Biochemist: The target is an EfeO-type cupredoxin-like domain-containing protein from Lactobacillus. The site spans its N-terminal segment and a patch of loops and strands, and the binder is a 79-residue helical minibinder.

Target sequence: MFFSNKQKQTIVVDKGYEPSEIHFKQGKPAEITFKVKTDNACLREVDFKSLDQKMDLFAPGKHQIAIPTDQKGEIPFVCGMDMFHGKIVVD

Starting binder: GSEDERIDAMADRNEEELDRLAMAFAKKYGEDAGEAFFFSGYNFNVRNMMAIKSGKMSRKEAREKFERFVRAARAILRQ

Structural biologist: All structures and outcomes here are computed, not measured. Each round makes replacements in the parent sequence, the best binder so far.

Biochemist: Round one is M to L at position 50, in helix 2, where methionine touches target L51, Q53 and P68. Is affinity gained or lost?

Structural biologist: It is predicted to lose affinity, and no reliable pose emerges. Long, flexible methionine may fit this patch better than branched leucine.

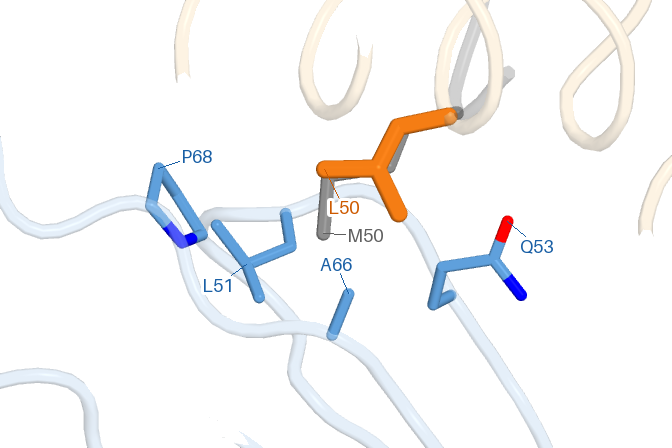
M to L at position 50 beside target L51, Q53 and P68, with the old side chain gray, the new orange and the target blue. These views use one predicted model apiece and draw its polar contacts as dashes; a bond that most other predictions lack is treated as absent in the text.

Biochemist: Next come A to L at position 26, E to S at 35 and F to K at 38. All three originals touch target F3, and F38 also meets S4 and P29. Does this cost us binding?

Structural biologist: Yes, heavily in the prediction, leaving placement uncertain. Lysine may suit that nonpolar surface poorly, though any of the three could contribute.

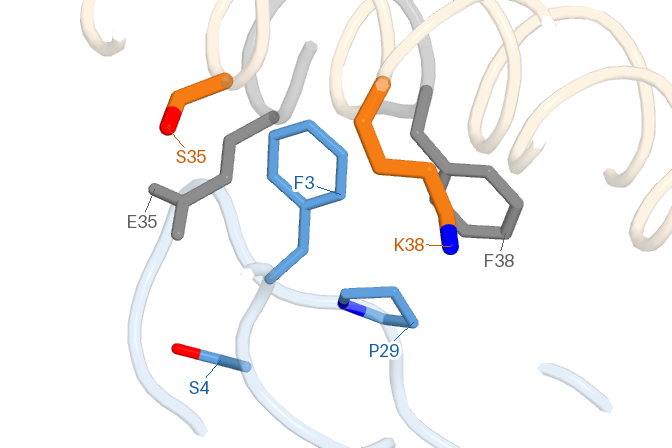
F to K at position 38 and E to S at 35, with target F3, S4 and P29.

Biochemist: Take A to E at position 26, E to D at 31 and Y to N at 42. The first two contact target F3; Y42 rests on target P29 and hydrogen-bonds to the A30 and I67 backbone. Which way does binding move?

Structural biologist: Sharply downward in the model, without a dependable pose. Asparagine probably lacks tyrosine's reach, but its effect isn't isolated.

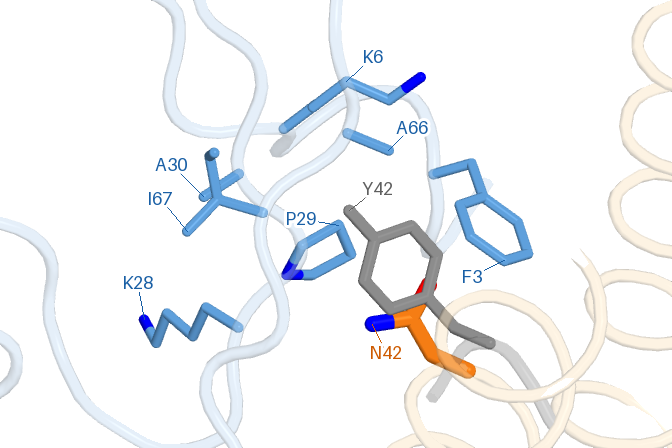
Y to N at position 42, with target P29, A30 and I67.

Biochemist: Now D to E at position 19, F to E at 38 and F to N at 39. D19 hydrogen-bonds to the target's F3 and S4 backbone, F38 covers target F3, S4 and P29, and F39 meets target G27, K28, T69 and D70. Is binding impaired?

Structural biologist: No, predicted binding improves greatly, and this becomes the parent sequence. E19 hydrogen-bonds to the target's backbone at M1, and E38 at F2 through S4. N39 hydrogen-bonds to target S4 and touches G27, while binder N43 gains a bond to the G27 backbone. A small polar residue may suit the loops facing position 39, though credit cannot be divided.

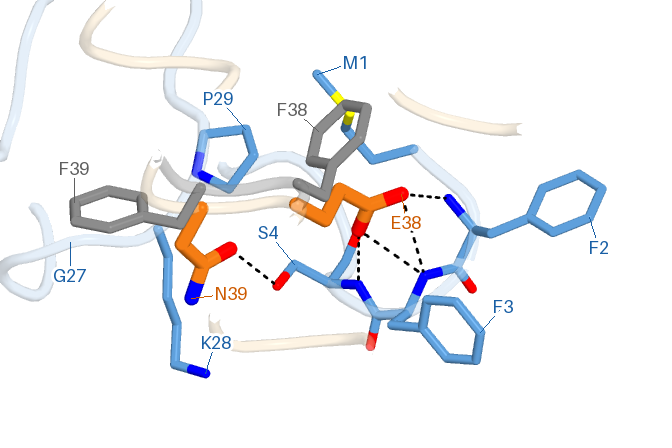
F to E at position 38 and F to N at 39, with target M1 through S4 and G27.

Biochemist: What about A to L at position 22, N to Q at 39 and R to L at 47? A22 touches target F3, N39 bonds to target S4, and R47 forms a salt bridge with target D70. Does affinity rise or fall?

Structural biologist: Predicted affinity falls steeply, with no trustworthy pose. Leucine cannot make the salt bridge, and either larger side chain at 22 or 39 might crowd the interface.

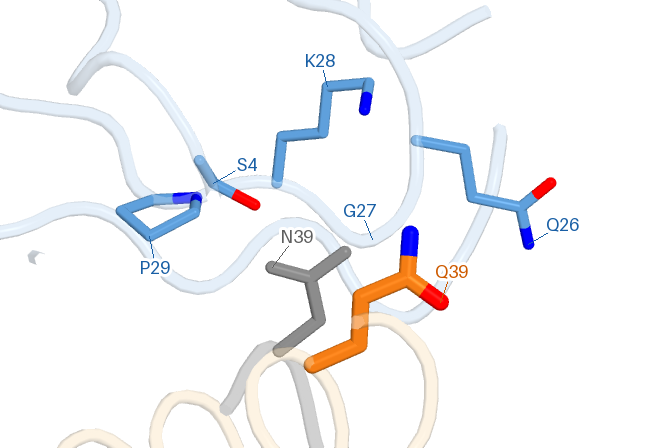
N to Q at position 39, overlaid on the parent's pose, with target S4 and G27.

Biochemist: Is there a cost to M to V at position 23, in helix 1, which lies against target F2 and F3?

Structural biologist: Yes, computed binding weakens. Valine only grazes target M1 and F2, and binder E35 and E38 lose contacts nearby. It seems too short to support the two rings.

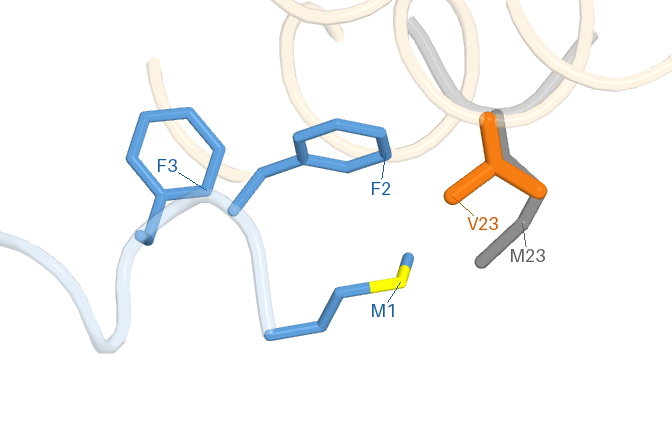
M to V at position 23, with target M1, F2 and F3.

Biochemist: Consider E to I at position 38, Y to L at 42 and R to E at 47. These hold, respectively, the target's N-terminal backbone, its A30 and I67 backbone, and its D70. Where does binding go?

Structural biologist: Far downward, by prediction, and the pose is unresolved. Neither new aliphatic side chain can hydrogen-bond, and E47 would probably repel target D70.

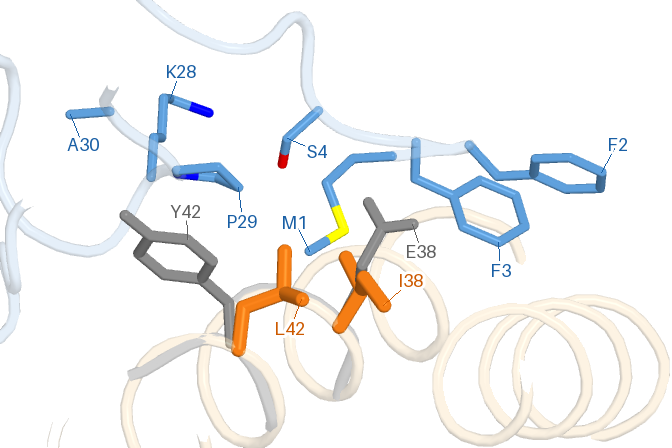
Y to L at position 42 and E to I at 38, overlaid on the parent's pose, with target F3, P29 and A30.

Biochemist: Then E to K at position 31, E to F at 38 and M to F at 50. E31 brushes target F3, E38 bonds to the target's N-terminal backbone, and M50 contacts target L51, Q53, I65 and P68. Does binding suffer?

Structural biologist: Yes, modelled binding is impaired. K31 and F50 keep their predecessors' contacts, while F38 trades hydrogen bonds for packing on target F3, S4 and P29. Binder N39 and Y42 each lose a hydrogen bond, but the contacts don't single out a cause.

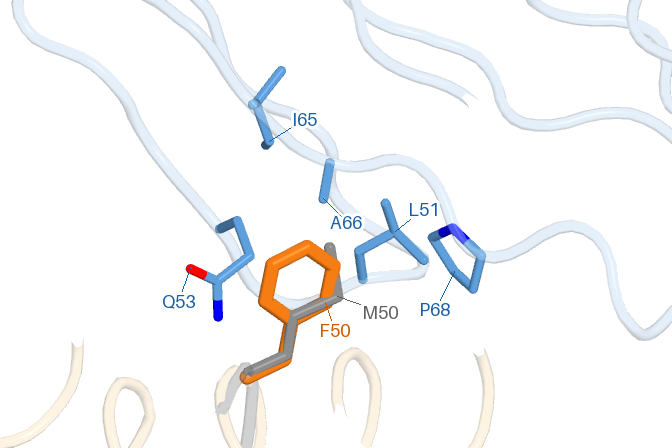
M to F at position 50, with target L51, Q53, I65 and P68.

Biochemist: Next are E to S at position 19, E to A at 38 and N to D at 43. Both glutamates hold the target's N-terminus; N43 bonds to the target backbone at G27, T69 and D70. Is affinity gained or lost?

Structural biologist: A large loss is predicted, with no credible pose. The shorter side chains may leave gaps, and D43 would put negative charge beside target D70.

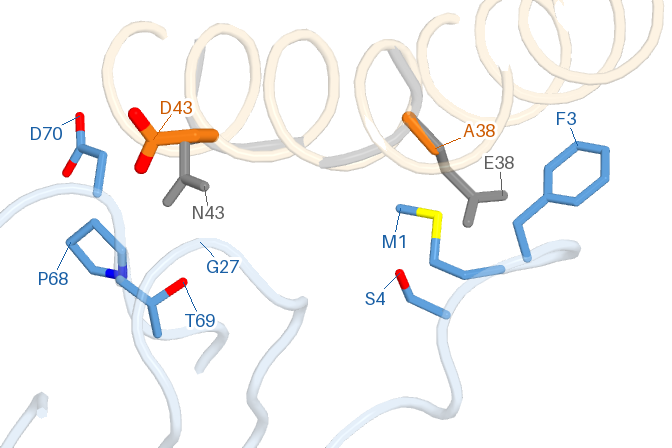
E to A at position 38 and N to D at 43, overlaid on the parent's pose, with target F3, G27, T69 and D70.

Biochemist: Take E to Q at position 19, E to R at 31 and R to Q at 47, whose originals meet target M1, F3 and D70 respectively. Do they cost anything?

Structural biologist: Yes, much of the expected binding, and the binder cannot be placed reliably. Losing the salt bridge is one plausible cause, since glutamine is neutral.

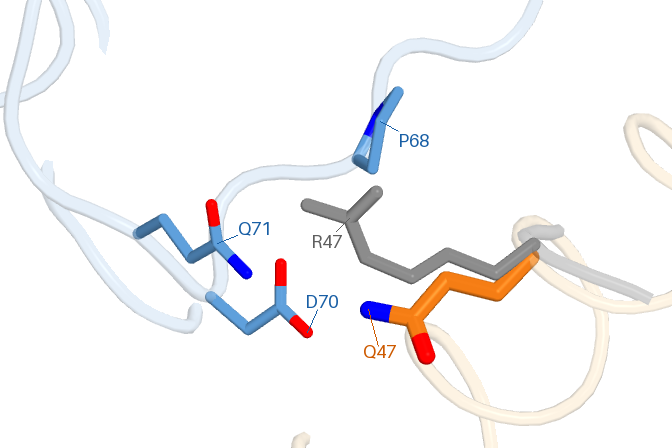
R to Q at position 47, overlaid on the parent's pose, with target P68, D70 and Q71.

Biochemist: Now E to P at position 19, A to D at 22 and N to I at 43. The originals touch target M1, F3 and the G27 and T69 loops, respectively. Which direction?

Structural biologist: Steeply downward in the prediction, with placement uncertain. Proline may distort helix 1, aspartate puts charge near a nonpolar ring, and isoleucine lacks asparagine's hydrogen-bonding amide.

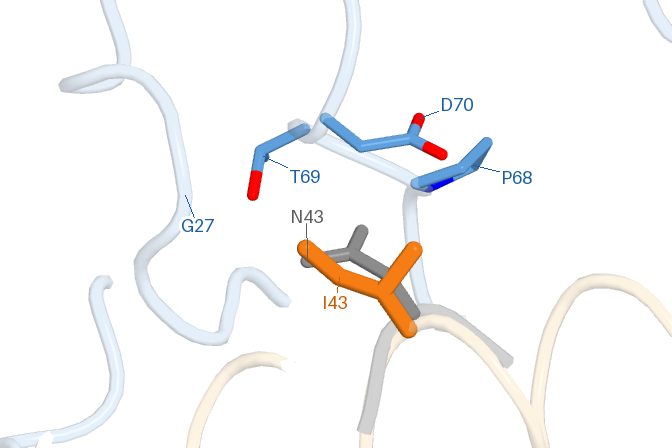
N to I at position 43, overlaid on the parent's pose, with target G27, T69 and D70.

Biochemist: Does E to F at position 38 alone impair binding? The glutamate bonds to the target's backbone from F2 through S4.

Structural biologist: No, predicted binding improves, giving a new parent sequence. F38 settles against target F3 and P29, and binder N43 gains a bond to target T69, although some nearby contacts disappear. Nonpolar packing apparently outweighs the lost hydrogen bonds. That suggests K31, F50 or both cause the drop in round eight.

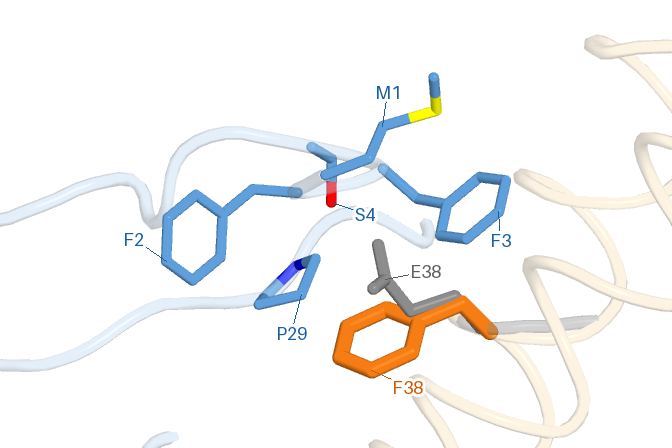
E to F at position 38, with target F2, F3, S4 and P29.

Biochemist: Consider A to P at position 22, R to F at 47 and S to R at 54. A22 now lacks a steady contact, R47 pairs with target D70, and S54 touches target D52. Does affinity rise or fall?

Structural biologist: Computed affinity falls sharply, and no convincing pose remains. A proline within helix 1 and the missing salt bridge could each contribute.

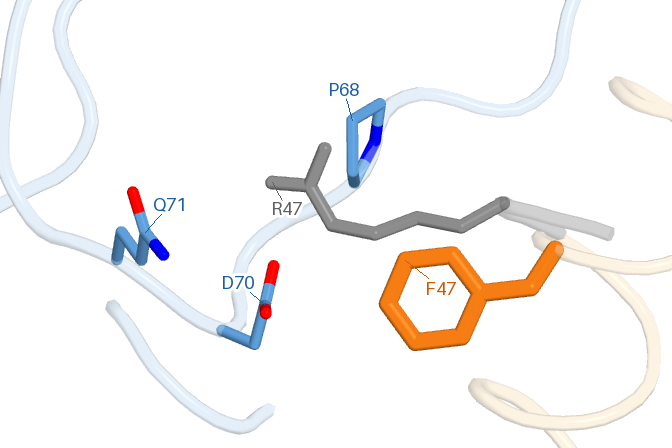
R to F at position 47, with target P68, D70 and Q71.

Biochemist: What about E to Y at position 15, E to D at 19 and E to M at 31? These only skim target K6, F3 and M1, respectively. Is there a cost?

Structural biologist: No, it gains predicted binding and becomes the parent sequence. Y15 meets target F3, D19 touches M1 and bonds to the F2 backbone, and M31 rests on F2. Binder Y42 also bonds to the target's A30 and I67 backbone. Together they may hold the greasy N-terminus more snugly.

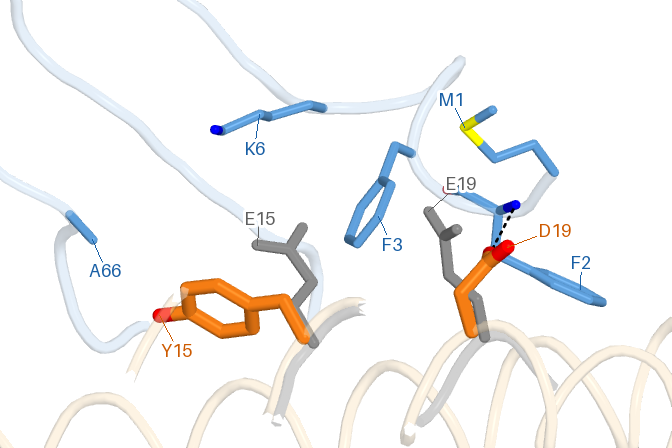
E to D at position 19 and E to Y at 15, with target M1, F2, F3 and K6.

Biochemist: Next come A to T at position 22, A to L at 26 and G to A at 34. Both alanines contact target F2, and the glycine grazes it. Which way does binding move?

Structural biologist: Downward, in the model. T22 and A34 keep similar contacts, but L26 has no steady partner. The extra bulk may leave less room for target F2.

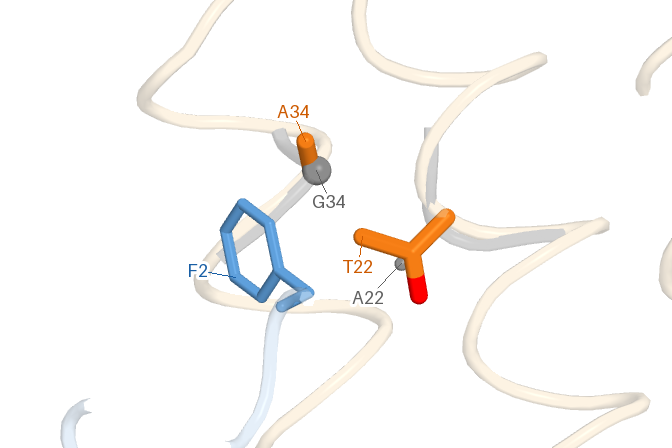
A to T at position 22 and G to A at 34, with target F2.

Biochemist: Take G to Q at position 1, Y to E at 15 and K to R at 53. G1 has no steady contact, Y15 touches target F3, and K53 brushes target Q53. Is binding impaired?

Structural biologist: No, predicted binding improves, and all three are kept. E15 touches target M1, and binder M31 and E35 gain contact with target F3, while Y42 loses its bond to target A30. Q1 and R53 add no contacts, so the cause is unclear.

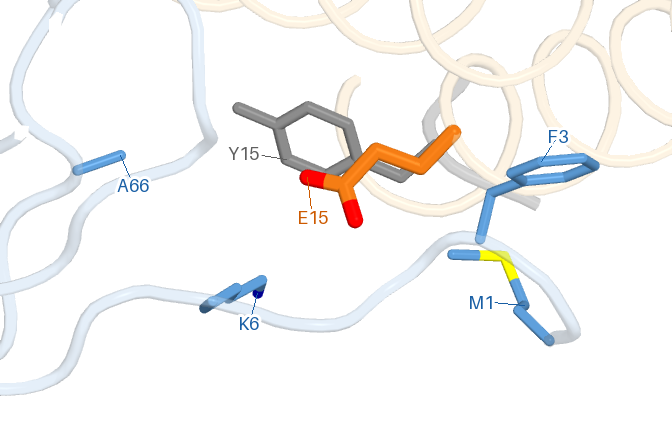
Y to E at position 15, with target M1, F3 and K6.

Biochemist: Which design is best overall?

Structural biologist: That last one, predicted to bind far better than the start, with a confidently modelled interface. Positions 15, 19 and 38 are back to their originals, leaving Q1, M31, N39 and R53 as the differences.

Final binder: QSEDERIDAMADRNEEELDRLAMAFAKKYGMDAGEAFFNSGYNFNVRNMMAIRSGKMSRKEAREKFERFVRAARAILRQ

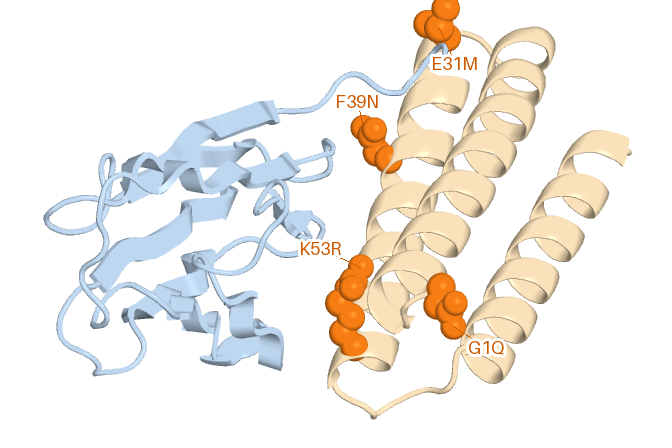
The final complex, with the target pale blue, the binder pale orange and side chains differing from the start as orange spheres.

Biochemist: So what does this target want?

Structural biologist: The predictions favor a nonpolar cradle for target F2 and F3, built from binder M23, M31 and F38, with D19 bonding to their backbone and small residues at 22, 26 and 34. They favor binder N39 and N43 against the target's G27 and T69 loops, Y42 over P29, R47 paired with D70, and flexible M50 against L51, Q53, I65 and P68.

Single replacements support only methionine over valine at 23, methionine over leucine at 50, and phenylalanine over glutamate at 38; the rest is inferred from groups and contacts. The predictions argue against prolines in helix 1, acidic residues facing target D70, and giving up binder Y42, N43 or R47.